Engineer: The target is the protein ArsC, with this sequence: MDISKNILFVCVENAGRSQMAEAFFKKFAKNRFNVISAGTSPSFAINPMVVSVMAEIGIDLKNQQPQLLSSSMIENSKKTINMGCVDKESCPSLFVKSVDDWNVEDPKGKSIDDVRKIRDQIKNDVLNLLDSLENDV

The starting minibinder is: SLEELLRLLKMAYQFFENQMKLIRKQAKDAKRKRKKSDDDDERELNREKEAHYKKLEKKYKEEQKKTMKKIKKVEKALQ

Structure prediction before any mutation:
Amino acid sequence: MDISKNILFVCVENAGRSQMAEAFFKKFAKNRFNVISAGTSPSFAINPMVVSVMAEIGIDLKNQQPQLLSSSMIENSKKTINMGCVDKESCPSLFVKSVDDWNVEDPKGKSIDDVRKIRDQIKNDVLNLLDSLENDV
Amino acid sequence: SLEELLRLLKMAYQFFENQMKLIRKQAKDAKRKRKKSDDDDERELNREKEAHYKKLEKKYKEEQKKTMKKIKKVEKALQ
């Protein structure tokens, strides 16, 4: 396994932000990089509104399952993106290695229009990340 | 620094302890709902939730054990 190509997106529940980021990254990076997402406190199921807004743009998340962030995921990743952990008490294991903070708003409980704005922000952030990664190679 | 790493590891240990307490409550709640429900679909959903939370608790326990091993290693390095 080539750690240099592994990207990890993290949020709290792995039911919104990091799921959207993983999906956008897979779509735009295709097979050039490996990507997974995880949560520090994973929920039982993906946020249905997130599934809906991603389906609007042709990305199917209906089978995605939130999963727990593990130390091996961090160790096996070249780059880890923190999308919603605001302090070390909530996500202490993230700060062992290099972490980029995106600080994206939590879509839980928001209107569909707000979730669409969060989706589009994440899309743009993923495209910028991918450009950055391609320049390093 | 090793001192900052030790502080972060101890915080992670406590975080996992707190999460296991919450997950145990969620598993217990799912079990109660399964036993009270007359609807087959609700019983099956809550059976799946109960199994999910028990599996998740085991994963938190595994990460907590790994964290304790790292704590002990860093403490020896700081002696």
């Amino acid at each position: 396994m080539d750690i240099s190509k592994n990207i990890l997106f993290v949020c709290v529940e792995n039911a919104g932000r990091s799921q959207m980021a993983e999906a956008f990254f897979k779509k735009f990076a295709k097979n050039r990089f490996n990507v997974i997402s995880a949560g520090t406190s994973p929920s039982f199921a993906i946020n249905p509104m997130v599934v809906s807004v991603m389906a609007e743009i042709g990305i199917d998340l209906k089978n995605q399952q939130p999963q727990l962030l593990s130390s091996s995921m961090i160790e096996n990743s070249k780059k880890t993106i923190n999308m919603g952990c605001v302090d070390k008490e909530s996500c202490p294991s993230l700060f062992v290695k290099s972490v980029d903070d995106w600080n994206v708003e939590d879509p839980k409980g928001k209107s569909i229009d707000d979730v669409r704005k969060i989706r589009d922000q994440i899309k743009n952030d993923v495209l910028n990340l991918l450009d950055s990664l391609e320049n390093d190679v | 620094s090793l001192e900052e790493l030790l502080r972060l590891l101890k915080m992670a240990y406590q975080f996992f302890e707190n999460q296991m307490k919450l997950i145990r409550k969620q598993a217990k709640d799912a079990k109660r709902k399964r036993k009270k429900s007359d609807d087959d679909d609700e019983r099956e959903l809550n059976r799946e939730k109960e199994a999910h939370y028990k599996k998740l608790e085991k994963k938190y326990k595994e990460e907590q054990k790994k964290t304790m091993k790292k704590i002990k290693k860093v403490e020896k390095a700081l002696q």

Analyst: All structures and binding effects here are computed rather than measured, and could be mistaken.

Engineer: What does E63F, in the binder's second helix, do to complex formation?

Analyst: Complex formation is predicted to be strongly disfavoured. Binder Glu63 rests against target Ser70 and hydrogen-bonds to both the backbone and side chain of Ser71. Phenylalanine cannot make those bonds, which may be why no reliable bound structure emerges. The start remains the incumbent, our best design so far.

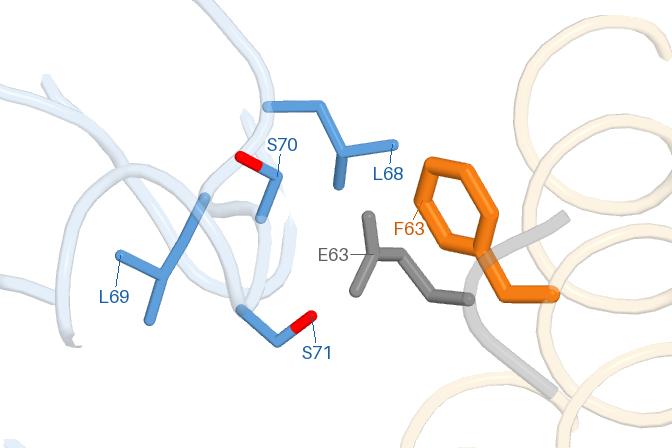
E63F beside target Leu68, Ser70 and Ser71, with the old side chain gray, the new one orange and target residues blue. In every panel, a dashed line is a polar contact in that particular model; some don't hold up in repeat predictions, and the text doesn't count them.

Engineer: Does F15E with L56V, one swap in each helix, compromise binding?

Analyst: Yes, the predicted loss is large. Binder Phe15 lies against target Thr40 and Ser90, and binder Leu56 against target Pro42 and Leu68. The variant has no dependable placement. Adding a charge at one hydrophobic contact and shortening the other could both hurt, but their shares cannot be separated.

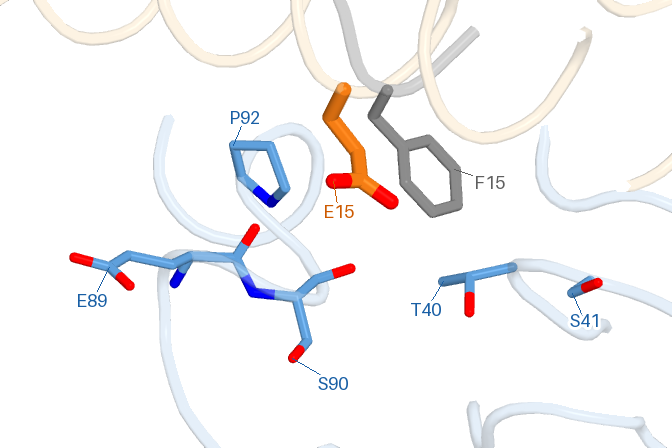
F15E among target Thr40, Ser90 and Pro92.

Engineer: Is the E63L variant a stronger binder?

Analyst: No, it is predicted to be much weaker, again without a convincing complex. Leucine is closer to glutamate in size than phenylalanine is, so the likelier problem is losing the polar group that bonds to target Ser71.

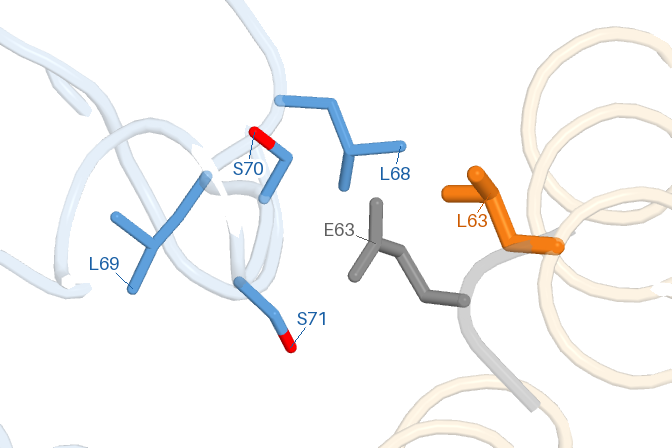
E63L beside target Leu68, Ser70 and Ser71.

Engineer: Would H52Y, in the second helix, bind weaker than the incumbent, or stronger?

Analyst: Stronger, by prediction, so it becomes the incumbent. Binder His52 leans on target Phe44. Tyrosine keeps that contact, adds one with target Ser43, and hydrogen-bonds to the backbone of Pro42 and Ser43. Its longer reach probably lets it engage the loop's backbone while the rings stay together.

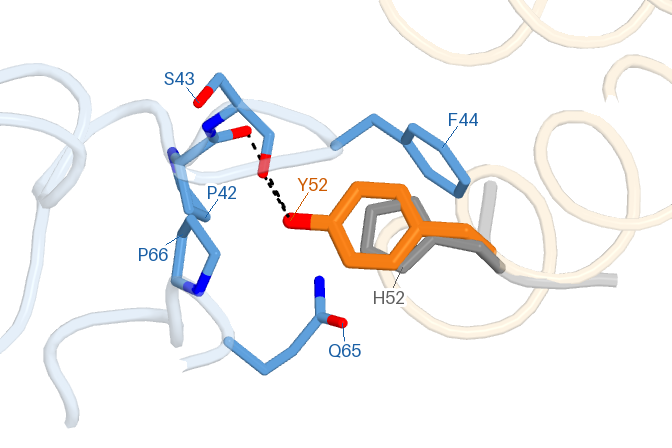
H52Y with target Pro42, Ser43 and Phe44.

Engineer: Does the variant with F15L and Q19H, both in the first helix, retain less affinity?

Analyst: Yes, its predicted affinity is far lower. In the incumbent, Phe15 meets target Thr40, Ser90 and Pro92, while binder Gln19 hydrogen-bonds to target Ser41. The variant cannot be placed with confidence. Leucine may cover less surface and histidine may miss the bond, but neither swap is isolated.

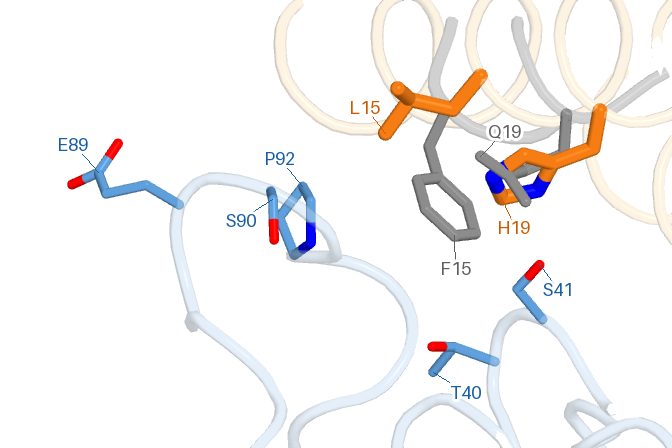
F15L and Q19H near target Thr40, Ser41 and Ser90.

Engineer: If we swap in A12E and K66L, does the binder hold on any differently?

Analyst: Yes, it is predicted to hold on better, and both swaps are carried forward. Position 12, in the first helix, touches target Pro92 before and after, while position 66, in the second, only grazes target Ser71 either way. Elsewhere, binder Leu8 gains target Pro92 and binder Tyr52 gains target Gln65. However, binder Met11 and Phe15 lose Pro92, and binder Lys70 loses its salt bridge to target Glu75. These mixed changes don't clearly explain the gain.

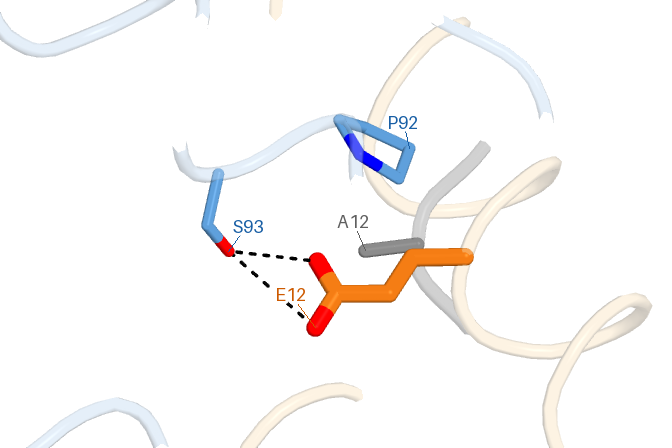
A12E beside target Pro92 and Ser93.

Engineer: What is the outlook for complex formation with F15I?

Analyst: It is predicted to be disfavoured, so Phe15 stays. Isoleucine keeps target Ser90 and picks up Pro92, but lets go of Thr40. A new hydrogen bond from binder Glu12 to the backbone of target Ser93 doesn't compensate. The short, branched side chain seems unable to span both target loops as the ring does.

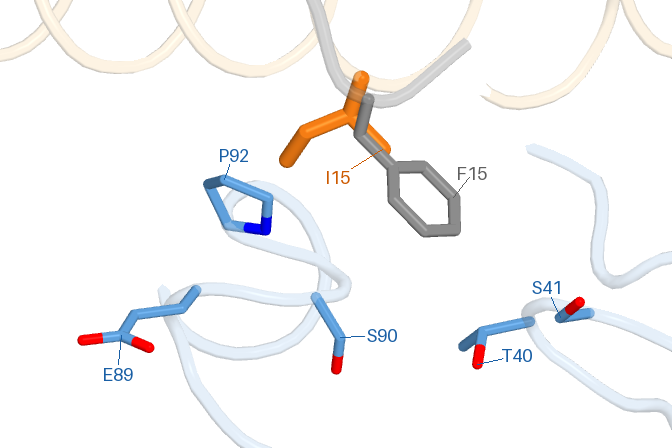
F15I among target Thr40, Ser90 and Pro92.

Engineer: Does Y60M, in the second helix, compromise binding relative to the incumbent?

Analyst: No, predicted binding roughly matches it, and the incumbent keeps Tyr60. That tyrosine hydrogen-bonds to the backbone of target Thr40 and sits against target Leu68. Methionine preserves only the Leu68 contact, which suggests that hydrophobic packing matters more here than the hydroxyl's bond.

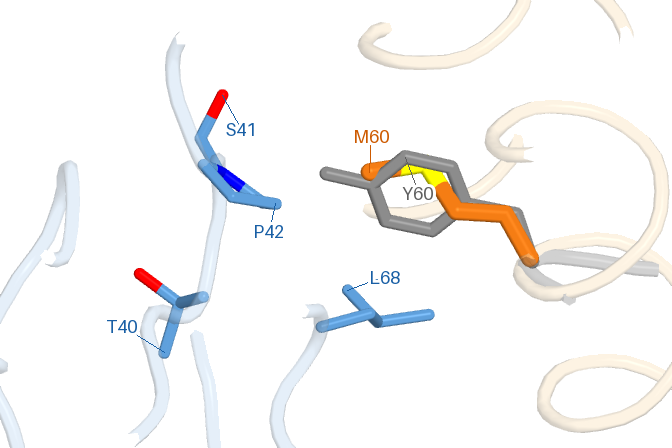
Y60M near target Thr40, Pro42 and Leu68.

Engineer: Does E12R make a stronger binder?

Analyst: No, a far weaker one in the predictions. Arginine gives up glutamate's contact with target Pro92, instead touching Leu94 and hydrogen-bonding to Ser71. Binder Leu8 loses target Lys88 and Pro92, and binder Tyr52 trades target Gln65 for a backbone bond to Pro42. The longer, oppositely charged side chain may make its new contacts at the expense of the first helix's fit.

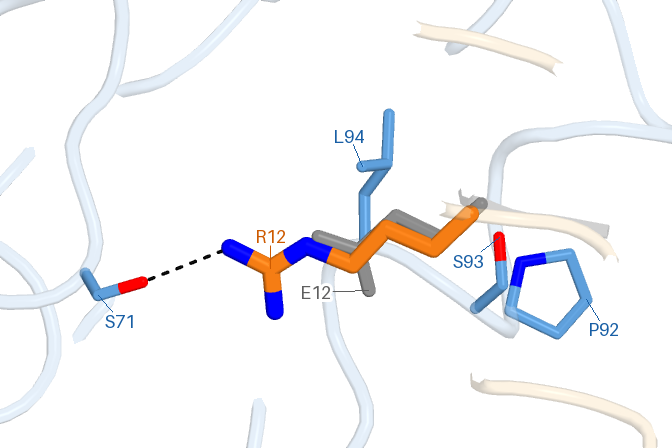
E12R with target Ser71, Pro92 and Leu94.

Engineer: Would F15H with L56A bind weaker or stronger?

Analyst: Much weaker is the prediction, with no trustworthy bound arrangement. Histidine offers a smaller, more polar ring to target Thr40 and Ser90, and alanine removes most of the side chain that met target Pro42 and Leu68. Either swap, or both, could be responsible.

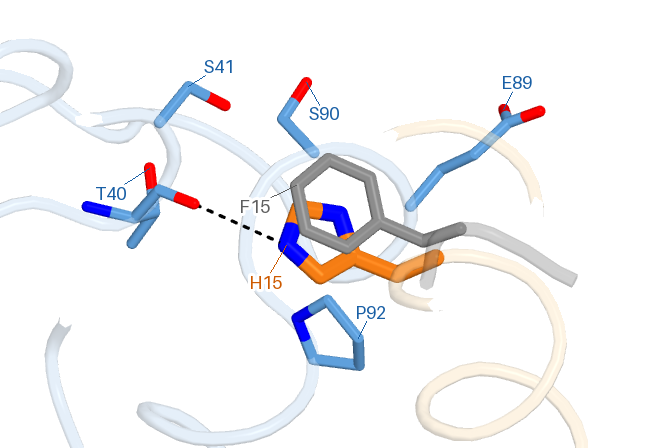
F15H among target Thr40, Ser90 and Pro92.

Engineer: Does the F15M variant retain less affinity than the incumbent?

Analyst: Yes, it is expected to retain far less. Methionine loses target Thr40 and merely brushes Ser90 and Pro92, although binder Glu12 gains a backbone bond to target Ser93. Together with F15I, this suggests that hydrophobicity is not enough, and that the site prefers phenylalanine's broad, rigid face.

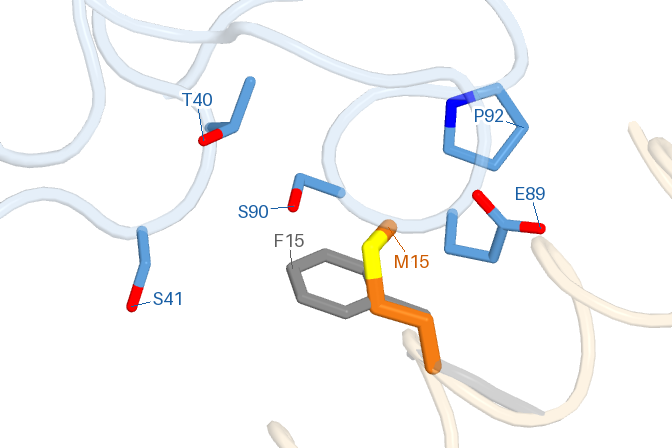
F15M among target Thr40, Ser90 and Pro92.

Engineer: If we swap in E12I and F15T, does the binder's hold change?

Analyst: Yes, it loses much of its predicted hold. The binder shifts on the target, with Ile12 meeting target Phe95 instead of Pro92. Binder Thr15 just skims target Glu89, leaving Thr40 and Ser90. Binder Leu8 also reaches Phe95, and binder Lys70 regains its salt bridge to target Glu75. Losing the ring plausibly lets the helix slide, though E12I may contribute.

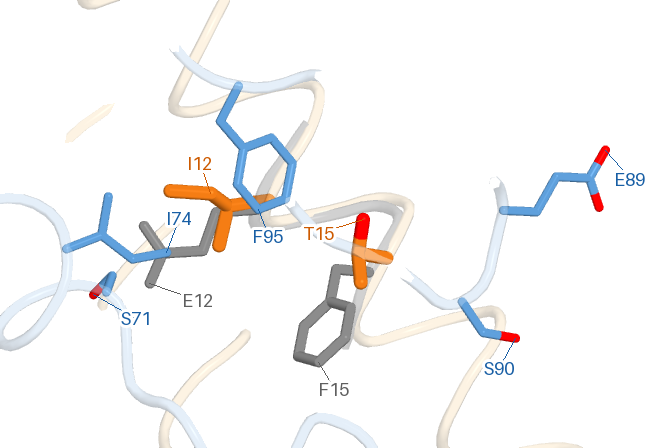
E12I and F15T near target Glu89, Ser90 and Phe95, with the old binder laid onto the new pose.

Engineer: How do L8Y, in the first helix, and Y52H together affect complex formation?

Analyst: It is predicted to be heavily disfavoured. Binder Leu8 contacts target Lys88 and Pro92, while binder Tyr52 contacts target Ser43, Phe44 and Gln65 and bonds to the Ser43 backbone. No credible complex emerges after the swaps. Returning to histidine undoes an earlier gain, and a tyrosine at 8 may crowd its neighbours, but its own effect is unknown.

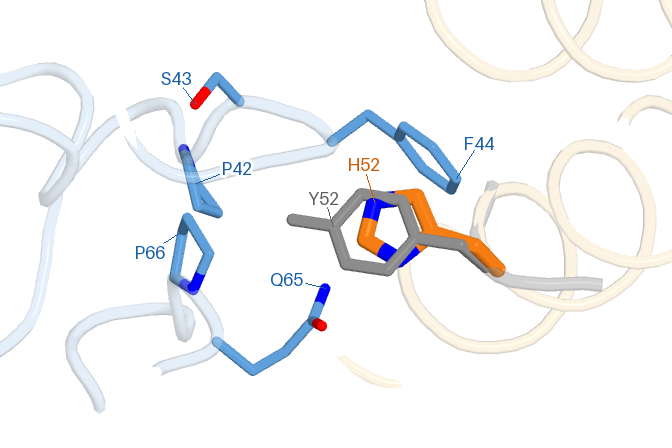
Y52H with target Ser43, Phe44 and Gln65.

Engineer: Does I23R, in the first helix, compromise binding?

Analyst: No, it is a predicted improvement and becomes the incumbent. Binder Ile23 has no lasting contact with the target, whereas arginine hydrogen-bonds to target Ser41. A long side chain with a polar tip apparently crosses a gap that isoleucine cannot.

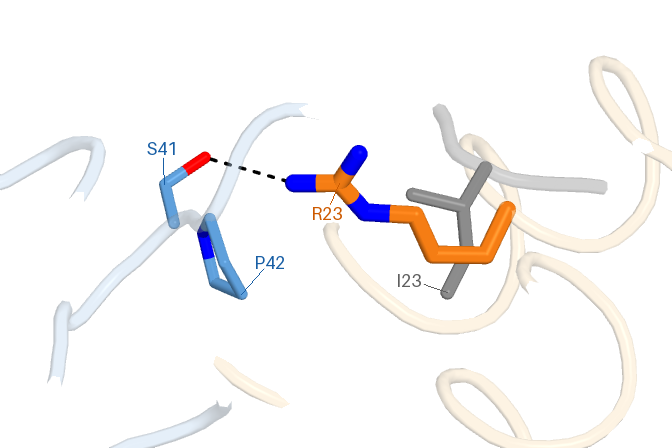
I23R beside target Ser41 and Pro42.

Engineer: Is the L66K variant a stronger binder?

Analyst: No, it is predicted to bind about as well, so Leu66 stays. Both side chains make only glancing contact with target Ser71. Since restoring lysine changes little, A12E probably supplied the earlier paired gain, although the binder now also carries Arg23.

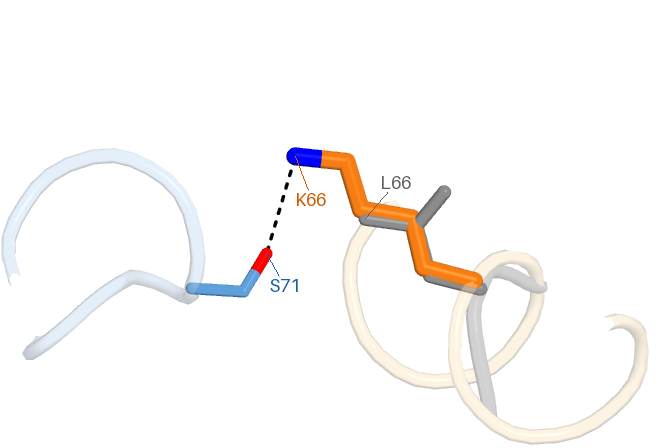
L66K beside target Ser71.

Engineer: Would Y53L, in the second helix, bind weaker or stronger?

Analyst: Weaker, as modelled, so it is set aside. Binder Tyr53 lightly touches target Phe44, and leucine makes no consistent contact. Neighbouring binder Tyr52 also loses a hydrogen bond to the backbone of target Pro66. Tyr53 may therefore help position its neighbour despite contributing little contact itself.

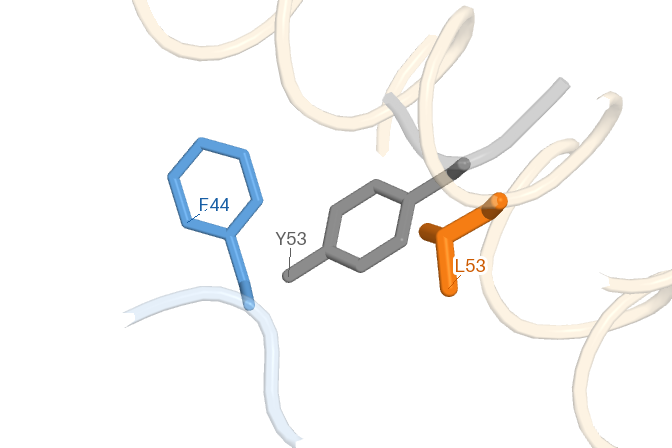
Y53L beside target Phe44.

Engineer: Does K49L, a turn earlier on that helix, retain less affinity?

Analyst: Yes, predicted affinity drops, and Lys49 stays. Both side chains lie against target Phe44, but with leucine, binder Leu45 and Glu48 lose that ring. Binder Tyr52 also exchanges its backbone bond to target Pro66 for one to Pro42. Lysine's unbranched chain may let its neighbours settle around Phe44 better.

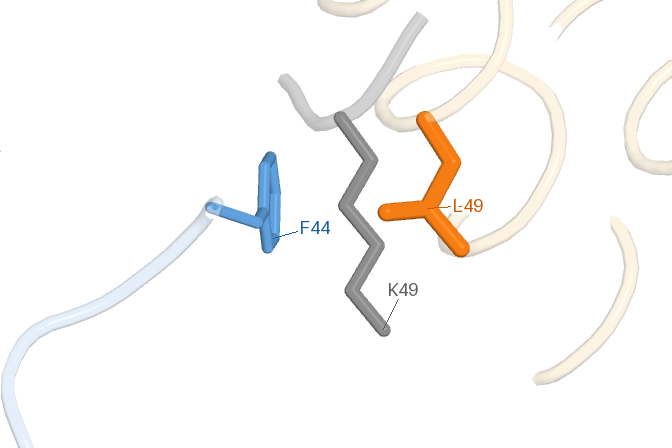
K49L beside target Phe44.

Engineer: If we swap in K59Q, also in the second helix, does the binder hold on differently?

Analyst: Yes, it is expected to hold on better, and the swap is kept. Lysine scarcely reaches target Leu68, whereas glutamine settles against it, although binder Leu56 gives up its own contact there. A neutral side chain may sit more comfortably beside that hydrophobic residue than a charged one.

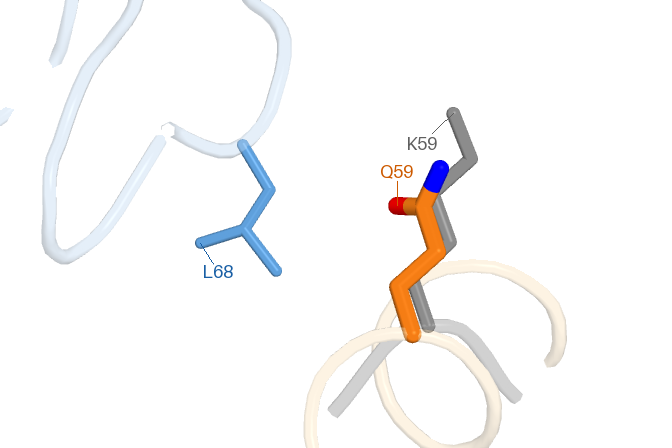
K59Q beside target Leu68.

Engineer: Which design is best overall?

Analyst: The one carrying A12E, I23R, H52Y, K59Q and K66L. It is predicted to bind far better than the start, with a confidently modelled interface. Its sequence is: SLEELLRLLKMEYQFFENQMKLRRKQAKDAKRKRKKSDDDDERELNREKEAYYKKLEKQYKEEQKLTMKKIKKVEKALQ

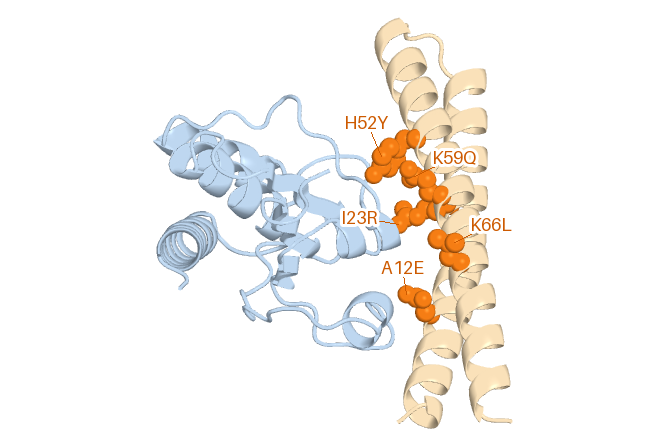
The whole final complex, with the target pale blue, the binder pale orange and side chains that differ from the start as orange spheres.

Engineer: So what does this target want from a binder?

Analyst: On the binder's first helix, the predictions favour phenylalanine at 15, spanning target Thr40, Ser90 and Pro92. They also favour Arg23, which joins binder Gln19 in bonding to target Ser41, and probably Glu12, which sits against target Pro92 and bonds to Ser93.

On the second helix, they favour glutamate at 63 for hydrogen bonds to target Ser71, and tyrosine at 52 to combine packing against target Phe44 with bonds to the loop backbones. Binder Lys49 and Tyr53 appear to support that arrangement. Beside target Leu68, glutamine is preferred to lysine at 59, and either tyrosine or methionine serves at 60. Position 66 accepts leucine or lysine.

The predictions argue against hydrophobic replacements at 63, isoleucine or methionine at 15, arginine at 12, and leucine at 49 or 53. Swaps at 8, 19 and 56 appear only in pairs, so their individual needs remain uncertain. Overall, they favour keeping the aromatic contacts while adding polar groups that reach the target's loops.